# Editing a minibinder against an actinomycete head decoration protein

A leucine in a loop of the head decoration protein from Actinomycetes was the most distinctive residue of this binding site, with binder side chains gathered around it. The target, possibly one domain of that protein, was paired with a 90-residue minibinder.

Target sequence: MTSIAVQSTEFQNDNRQWLLSPHGTDPGTTPSITLDVSTFTQATHYPNGFIVSGIVIAQITATKKYGPADSTATDGRQTLTPSTVGILFAGRKIPNLLDLTKDVGSALLVHGFVDPAKLPIANAAAGGGFLTTAARDALRLIHFAS

Starting binder: SDEEKKELEKKIKKRLKEQVEFRMEKIKKSGDPKTFLQFKEDVEDSKKYIKEKNISDEVVQAFKDNIKEFKKFLKENGYDKYIKLYDEFN

Backbone model:
Amino acid sequence: MTSIAVQSTEFQNDNRQWLLSPHGTDPGTTPSITLDVSTFTQATHYPNGFIVSGIVIAQITATKKYGPADSTATDGRQTLTPSTVGILFAGRKIPNLLDLTKDVGSALLVHGFVDPAKLPIANAAAGGGFLTTAARDALRLIHFAS
Amino acid sequence: SDEEKKELEKKIKKRLKEQVEFRMEKIKKSGDPKTFLQFKEDVEDSKKYIKEKNISDEVVQAFKDNIKEFKKFLKENGYDKYIKLYDEFN
């Protein structure tokens, strides 16, 4: 009972319309990161079972893993600095409904050209991950159109 | 430790219930066929996880109970044709 649909779903969910140019997106220029899936909110970040690219993410101080930038957090994601904030470059399917401990690997966009109007979380939402003024200021190597 | 494991299982059950309830609400508002297929994948991935790991009977039962509730919701809301996507747990 082999399923082909799993591969199709993954590719269909990450089109990066918010990214204006391939500049700054080579593998050597997008740091590898680990996402802490337990910090993401389904309704906001993976409504269709896929954590979408373009979420503003921030480092969890204790683990160095990443979750949505969130001013109400207490684990470090509330503090946005150039060294701890980025935009999620590669979307990822959640592991399953039960495994809150499985990390997923992804990449961090820290340099490049972004259309803020096309980011998946343009305004305040439950769970964070939107582009605040503080996040724009911390993302000093990203040019935001308009 | 046993205490850390119990706390993790409590969090898993809570998140599971929230995810199922969210999917039911989304279907009630829109009926989007994509939601049914994506949730089917999540259910199948969860079954695989259960088979591959030593998951406690309590968590497995919570999974079964939530899928049963979801299937009942589908029947009550006129989505009978999608119920078969969510097989009995094997």

That leucine, target L98, was contacted by I12 and L16 of the binder's first helix, S46, Y49 and I50 of its second, and F63 of its third. Next to it, target L97 met binder L16, Q19, F39 and D42. Binder F22 rested on target P47, while binder D42 and D45 formed salt bridges with target K93.

All structures and changes in binding described here were computed, and none was measured. Each trial edited the baseline, meaning the best design up to that point, and was compared with it.

## 1. K11D + V59L

K11D + V59L was predicted to destabilize the complex. Binder K11, in helix 1, had only grazed target L100, and V59, in helix 3, had only grazed L98. The variant could not be placed reliably on the target. Such marginal contacts explain little, although the charge reversal or the larger leucine may have disturbed the helices. Neither edit was kept.

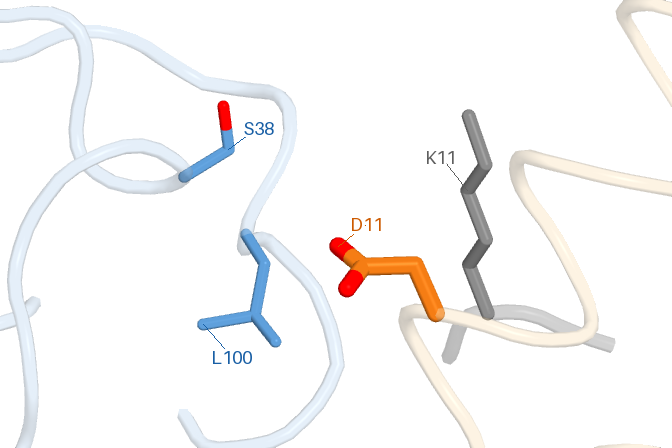
K11D is shown near target S38 and L100, with the old side chain in gray, the new one in orange and target residues in blue. In every panel, a dashed line is a polar contact in that particular model; the text counts only contacts that most of the models share.

## 2. F22K + E41L

By the model, F22K + E41L made the binder less likely to bind. F22, in helix 1, had lain against target P47, and E41, in helix 2, had brushed target V6, T9 and K93. No dependable pose emerged. Aromatic rings pair well with proline, so a flexible, charged lysine was plausibly a poor substitute, but E41L may also have contributed. The baseline stood.

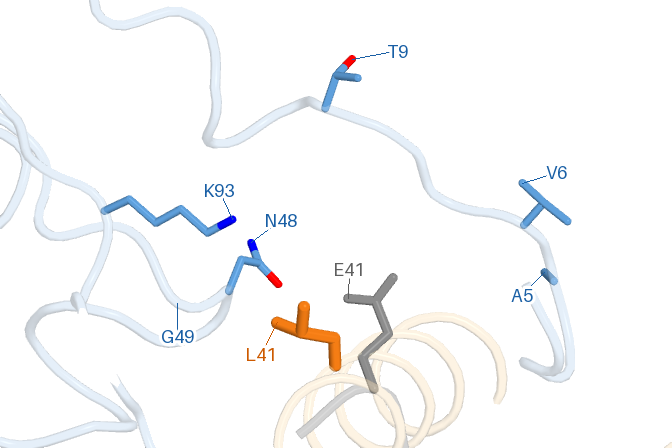
E41L is shown with target residues including V6, T9 and K93.

## 3. E21K + I55F

E21K + I55F was predicted to stabilize the complex greatly. Neither position 21, in helix 1, nor position 55, in a loop, held a steady target contact before or after, but the pose shifted. Binder R15 gave up its hydrogen bond to target Y46, bonded to the L97 backbone and settled against L98, while Q19 gained a hydrogen bond to target Q42. Binder I12 left L100, and L16 left L97.

The effect was presumably indirect, perhaps through the packing of the binder's helices, and could not be assigned to either edit. Both entered the baseline.

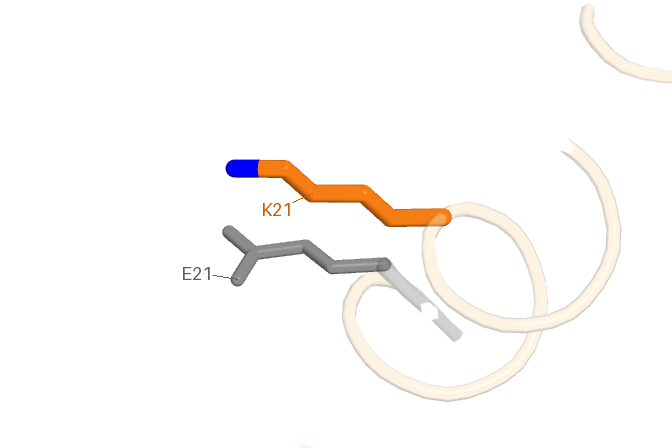
E21K is shown with no target residue close enough to be drawn.

## 4. E41S + Y49R

With E41S + Y49R, the binder was less likely to bind, by the model. In helix 2, E41 had hydrogen-bonded to target T9, a contact serine did not keep. Y49 had lain across target N96, L98 and D99 and hydrogen-bonded to D99, whereas arginine made only a salt bridge to D99. The pose moved, bringing binder Q38 to target K93 and I94 but taking I12 off L98. A charge pair may have been poor compensation for the ring's broad surface. Both edits were dropped.

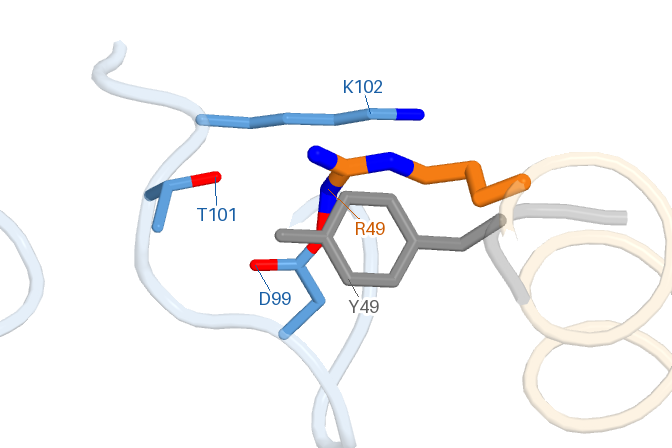
Y49R is shown with target D99, T101 and K102, with the old binder laid onto the new pose.

## 5. I12E + D42N

A large destabilization was predicted for I12E + D42N. Binder I12 had packed against target L98, while binder D42 had paired with K93 and touched L97. The variant had no trustworthy pose. Placing a carboxylate against a leucine is generally costly, and asparagine cannot form a salt bridge, so either edit could have done harm. The baseline was retained.

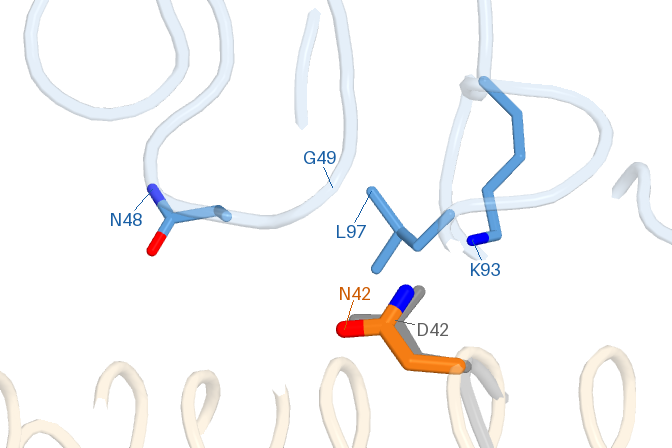
D42N is shown with target N48, G49, K93 and L97, with the variant laid onto the earlier design's pose.

## 6. Q19W + E41Y

Q19W + E41Y left the binder far less likely to bind, by the model. Q19 had hydrogen-bonded to target Q42 while resting on L97, and E41 had bonded to target T9. With large aromatics at both positions, the binding arrangement became uncertain. Crowding where slimmer polar side chains had fitted was one possible cause. Neither edit was carried forward.

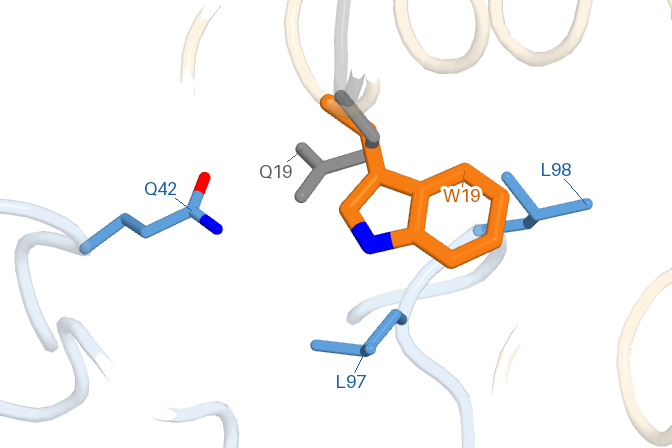
Q19W is shown with target Q42, L97 and L98.

## 7. R15V + F22A

The model predicted that R15V + F22A would strongly destabilize the complex. R15 had bonded to the target L97 backbone and lain along L98, and F22 had covered target Q42, A43 and P47. No convincing pose remained. Valine lacks arginine's reach and hydrogen-bond donors, and alanine offers little surface, so helix 1 probably lost support at both positions. The edits were discarded.

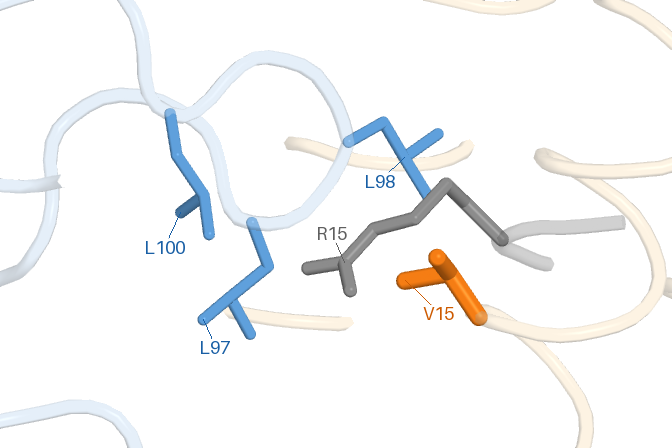
R15V is shown with target L97, L98 and L100.

## 8. E41D + S46N

Binding became much less likely, by the model, with E41D + S46N. The shorter aspartate lost the hydrogen bond that E41 had made to target T9. Asparagine at binder position 46 still touched target L98, as serine had, but binder Q19 lost its bond to target Q42. A larger polar group beside L98 may have been awkward, though these modest changes did not fully explain the size of the decline. The baseline stayed.

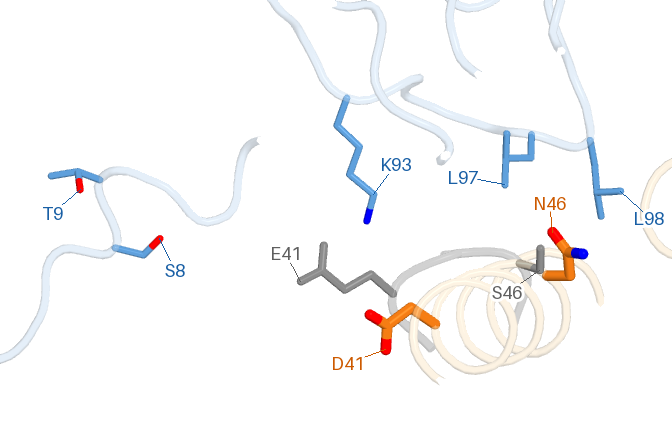
S46N and E41D are shown with target S8, T9, K93, L97 and L98.

## 9. F22L + S46D

F22L + S46D was expected to destabilize the complex. Leucine kept contact with target Q42 but not with A43 or P47, which the phenylalanine had also covered. Aspartate at position 46 remained against L98, putting a charge beside a nonpolar side chain. In the shifted pose, binder R15 bonded to target Q42, but Q38 left target N48 and D45 lost its salt bridge to K93. Both edits were plausible liabilities, and neither was kept.

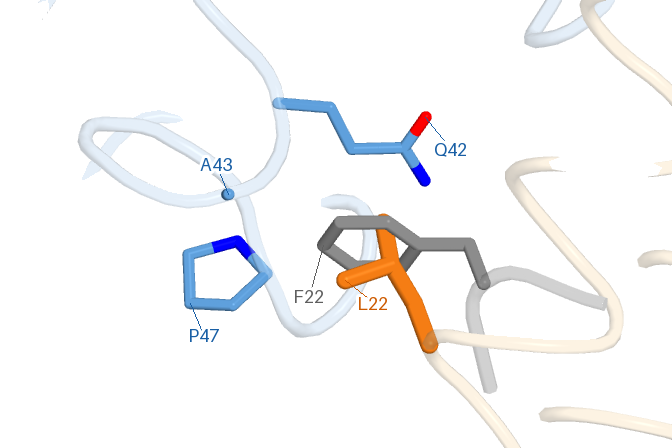
F22L is shown with target Q42, A43 and P47.

## 10. D42Q + D45S

D42Q + D45S left predicted binding essentially unchanged. Both helix 2 aspartates had formed salt bridges with target K93, and both bridges disappeared as the pose shifted. Glutamine still packed against L97, while serine made no steady contact. The K93 charge pairs therefore seemed dispensable, or their loss was offset by a better fit. The baseline was not replaced.

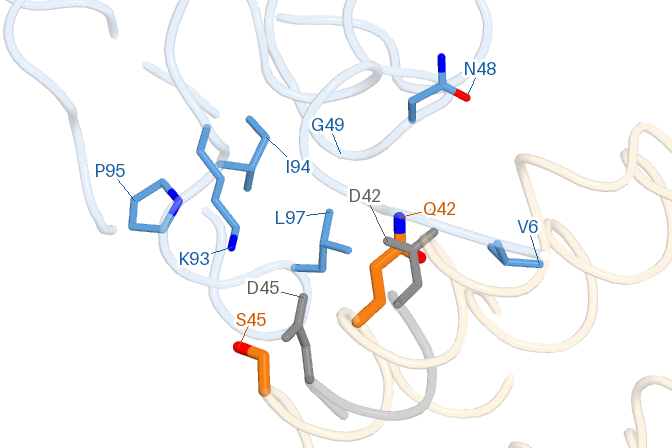
D42Q and D45S are shown with target residues including K93, P95 and L97.

## 11. D42N + D45S

For D42N + D45S, the prediction was a less stable complex. The K93 salt bridges again disappeared; asparagine stayed against target L97, and serine skimmed P95. This variant differed from that of trial 10 only at binder position 42, suggesting that the longer glutamine suited the site better than asparagine. The edits were set aside.

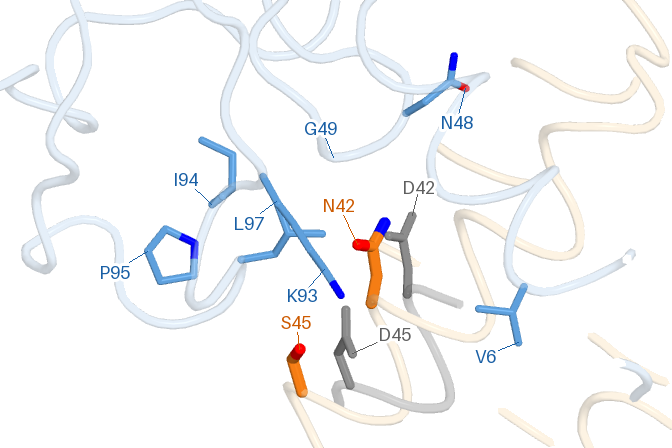
D42N and D45S are shown with target residues including K93, P95 and L97.

## 12. R15E + Y49R

R15E + Y49R made the design far less likely to bind, by the model. It replaced the arginine that had engaged target L97 and L98 and the tyrosine that had spanned N96, L98 and D99. No reliable pose was found. Y49R had still allowed one in trial 4, which cast suspicion on R15E without isolating it. Glutamate cannot donate a hydrogen bond to a backbone carbonyl as arginine can. The baseline held.

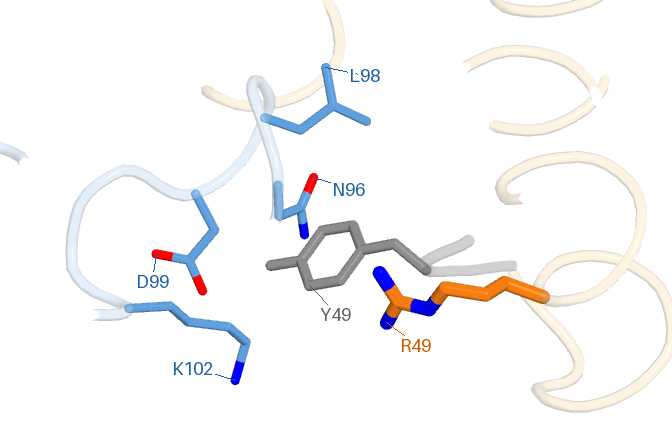
Y49R is shown with target N96, L98, D99 and K102, with the variant laid onto the earlier design's pose.

## 13. Q19T + R23Y

Q19T + R23Y was predicted to destabilize the complex severely. Threonine only grazed target Q42 and L97, where glutamine had bonded and packed, probably because it was too short. Position 23 exchanged faint contacts with target P47, N48 and G49 for a faint one with Q42. As the pose shifted, binder R15 returned to target Y46 and I50 met L98, but helix 2 lost contacts with target N48, K93 and N96. Neither edit was retained.

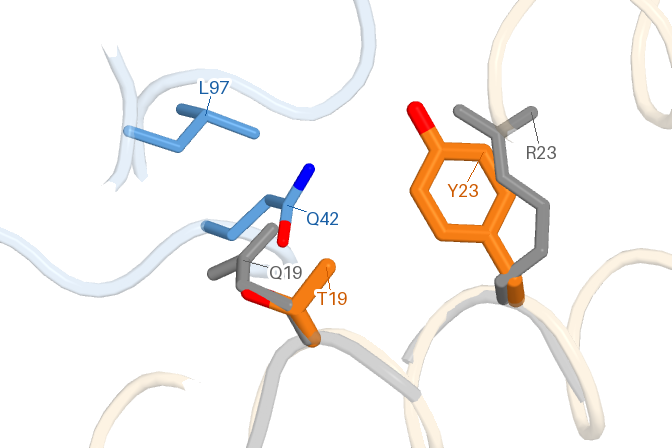
Q19T and R23Y are shown with target Q42 and L97, with the old binder laid onto the new pose.

## 14. D42E

D42E made the binder more likely to bind, by the model. Glutamate kept the packing against target L97 but lost the K93 salt bridge, and binder Q19 ceased to pack on L97. No new contact accounted for the gain. Together with the advantage of glutamine over asparagine, however, the result suggested that an extra methylene beside L97 mattered more than pairing with K93. D42E joined the baseline.

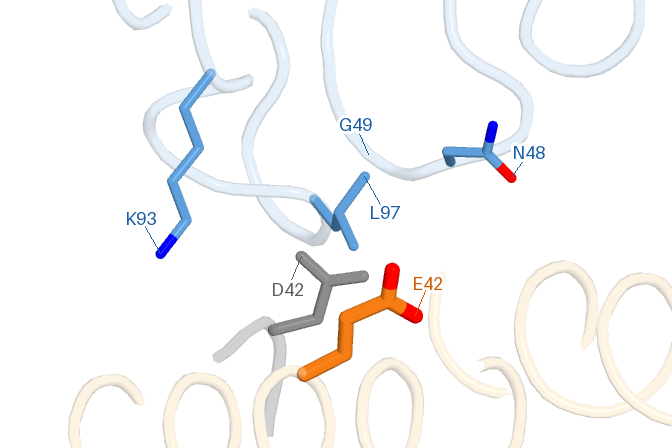
D42E is shown with target N48, G49, K93 and L97.

## 15. Q19H

On its own, Q19H was predicted to destabilize the complex. Histidine preserved the hydrogen bond to target Q42, and new bonds appeared from binder R15 to Q42, R23 to the P47 backbone and Q38 to the N48 backbone. The contacts thus did not explain the decline, although a rigid ring may have fitted less comfortably than a flexible amide. Q19 was kept.

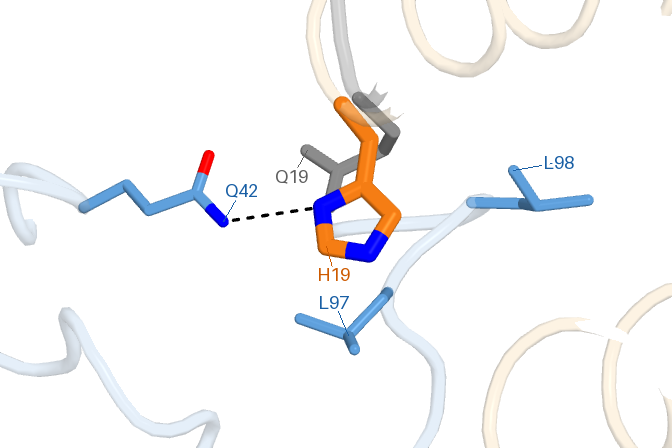
Q19H is shown with target Q42, L97 and L98.

## 16. L8A + Q19H

The L8A + Q19H variant was less likely to bind than the baseline, by the model. Alanine removed the slight contact between binder L8 and target D99. Histidine bonded to target Q42 and also packed on L97, and the additional hydrogen bonds of trial 15 recurred. Since Q19H alone had been unfavorable, it could have accounted for this result, and L8A did not rescue it. Both were dropped.

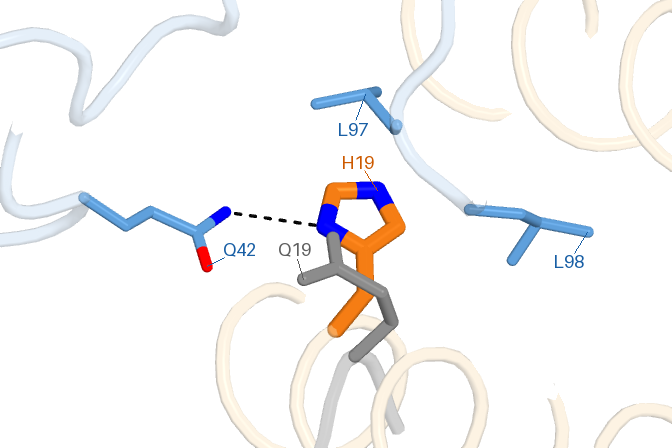
Q19H, from the L8A + Q19H variant, is shown with target Q42, L97 and L98.

## 17. K13I + K26T

K13I + K26T was predicted to stabilize the complex. Position 13, in helix 1, had no steady target contact in either form, and threonine gave up K26's hydrogen bonds to target N48 and the P47 backbone. Binder R15 gained a bond to target Q42, Q19 switched from Q42 to the L97 backbone, and S46 and Y49 came off L98. Helix 1 may have settled more favorably, but the contacts gave no clear explanation and neither edit was tested alone. Both were kept.

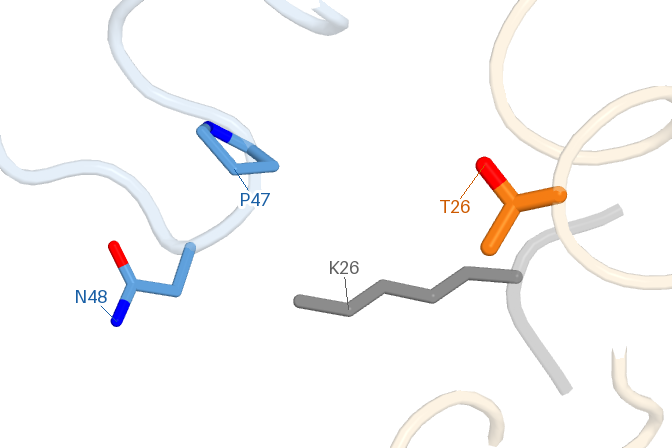
K26T is shown with target P47 and N48.

## The resulting design and its interface

The best design carried K13I + E21K + K26T + D42E + I55F. It had a confidently modelled interface and was, by the model, far more likely to bind than the starting design.

Final binder: SDEEKKELEKKIIKRLKEQVKFRMETIKKSGDPKTFLQFKEEVEDSKKYIKEKNFSDEVVQAFKDNIKEFKKFLKENGYDKYIKLYDEFN

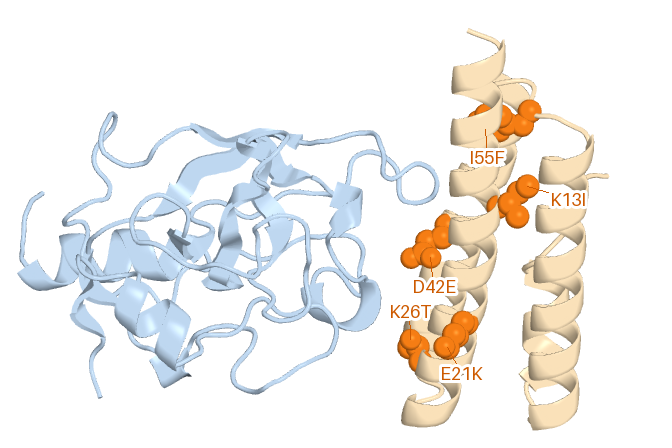
The whole final complex is shown with the target in pale blue, the binder in pale orange and the side chains that differ from the start as orange spheres.

The predictions favored a binder that surrounds target L98 with nonpolar side chains, here I12, L16 and I50, and supplies long polar ones nearby. R15 lay along L98 and L100 while bonding to target Q42 and the L97 backbone, and Q19 bonded to that backbone too. Aromatic rings suited the flanks, with F22 over target Q42, A43 and P47 and Y49 against D99, while binder Q38 bonded to the P47 backbone. Beside L97, binder position 42 favored glutamate over aspartate and glutamine over asparagine, and salt bridges to K93 appeared unnecessary.

The predictions disfavored histidine at position 19. On the weaker evidence of paired edits, they also disfavored acids against L98, shortening or reversing the charge of R15, bulky or short replacements for Q19, and removing the rings at positions 22 and 49. Added hydrogen bonds were no guarantee of better predicted binding, and the largest predicted gain came from positions with no steady target contact.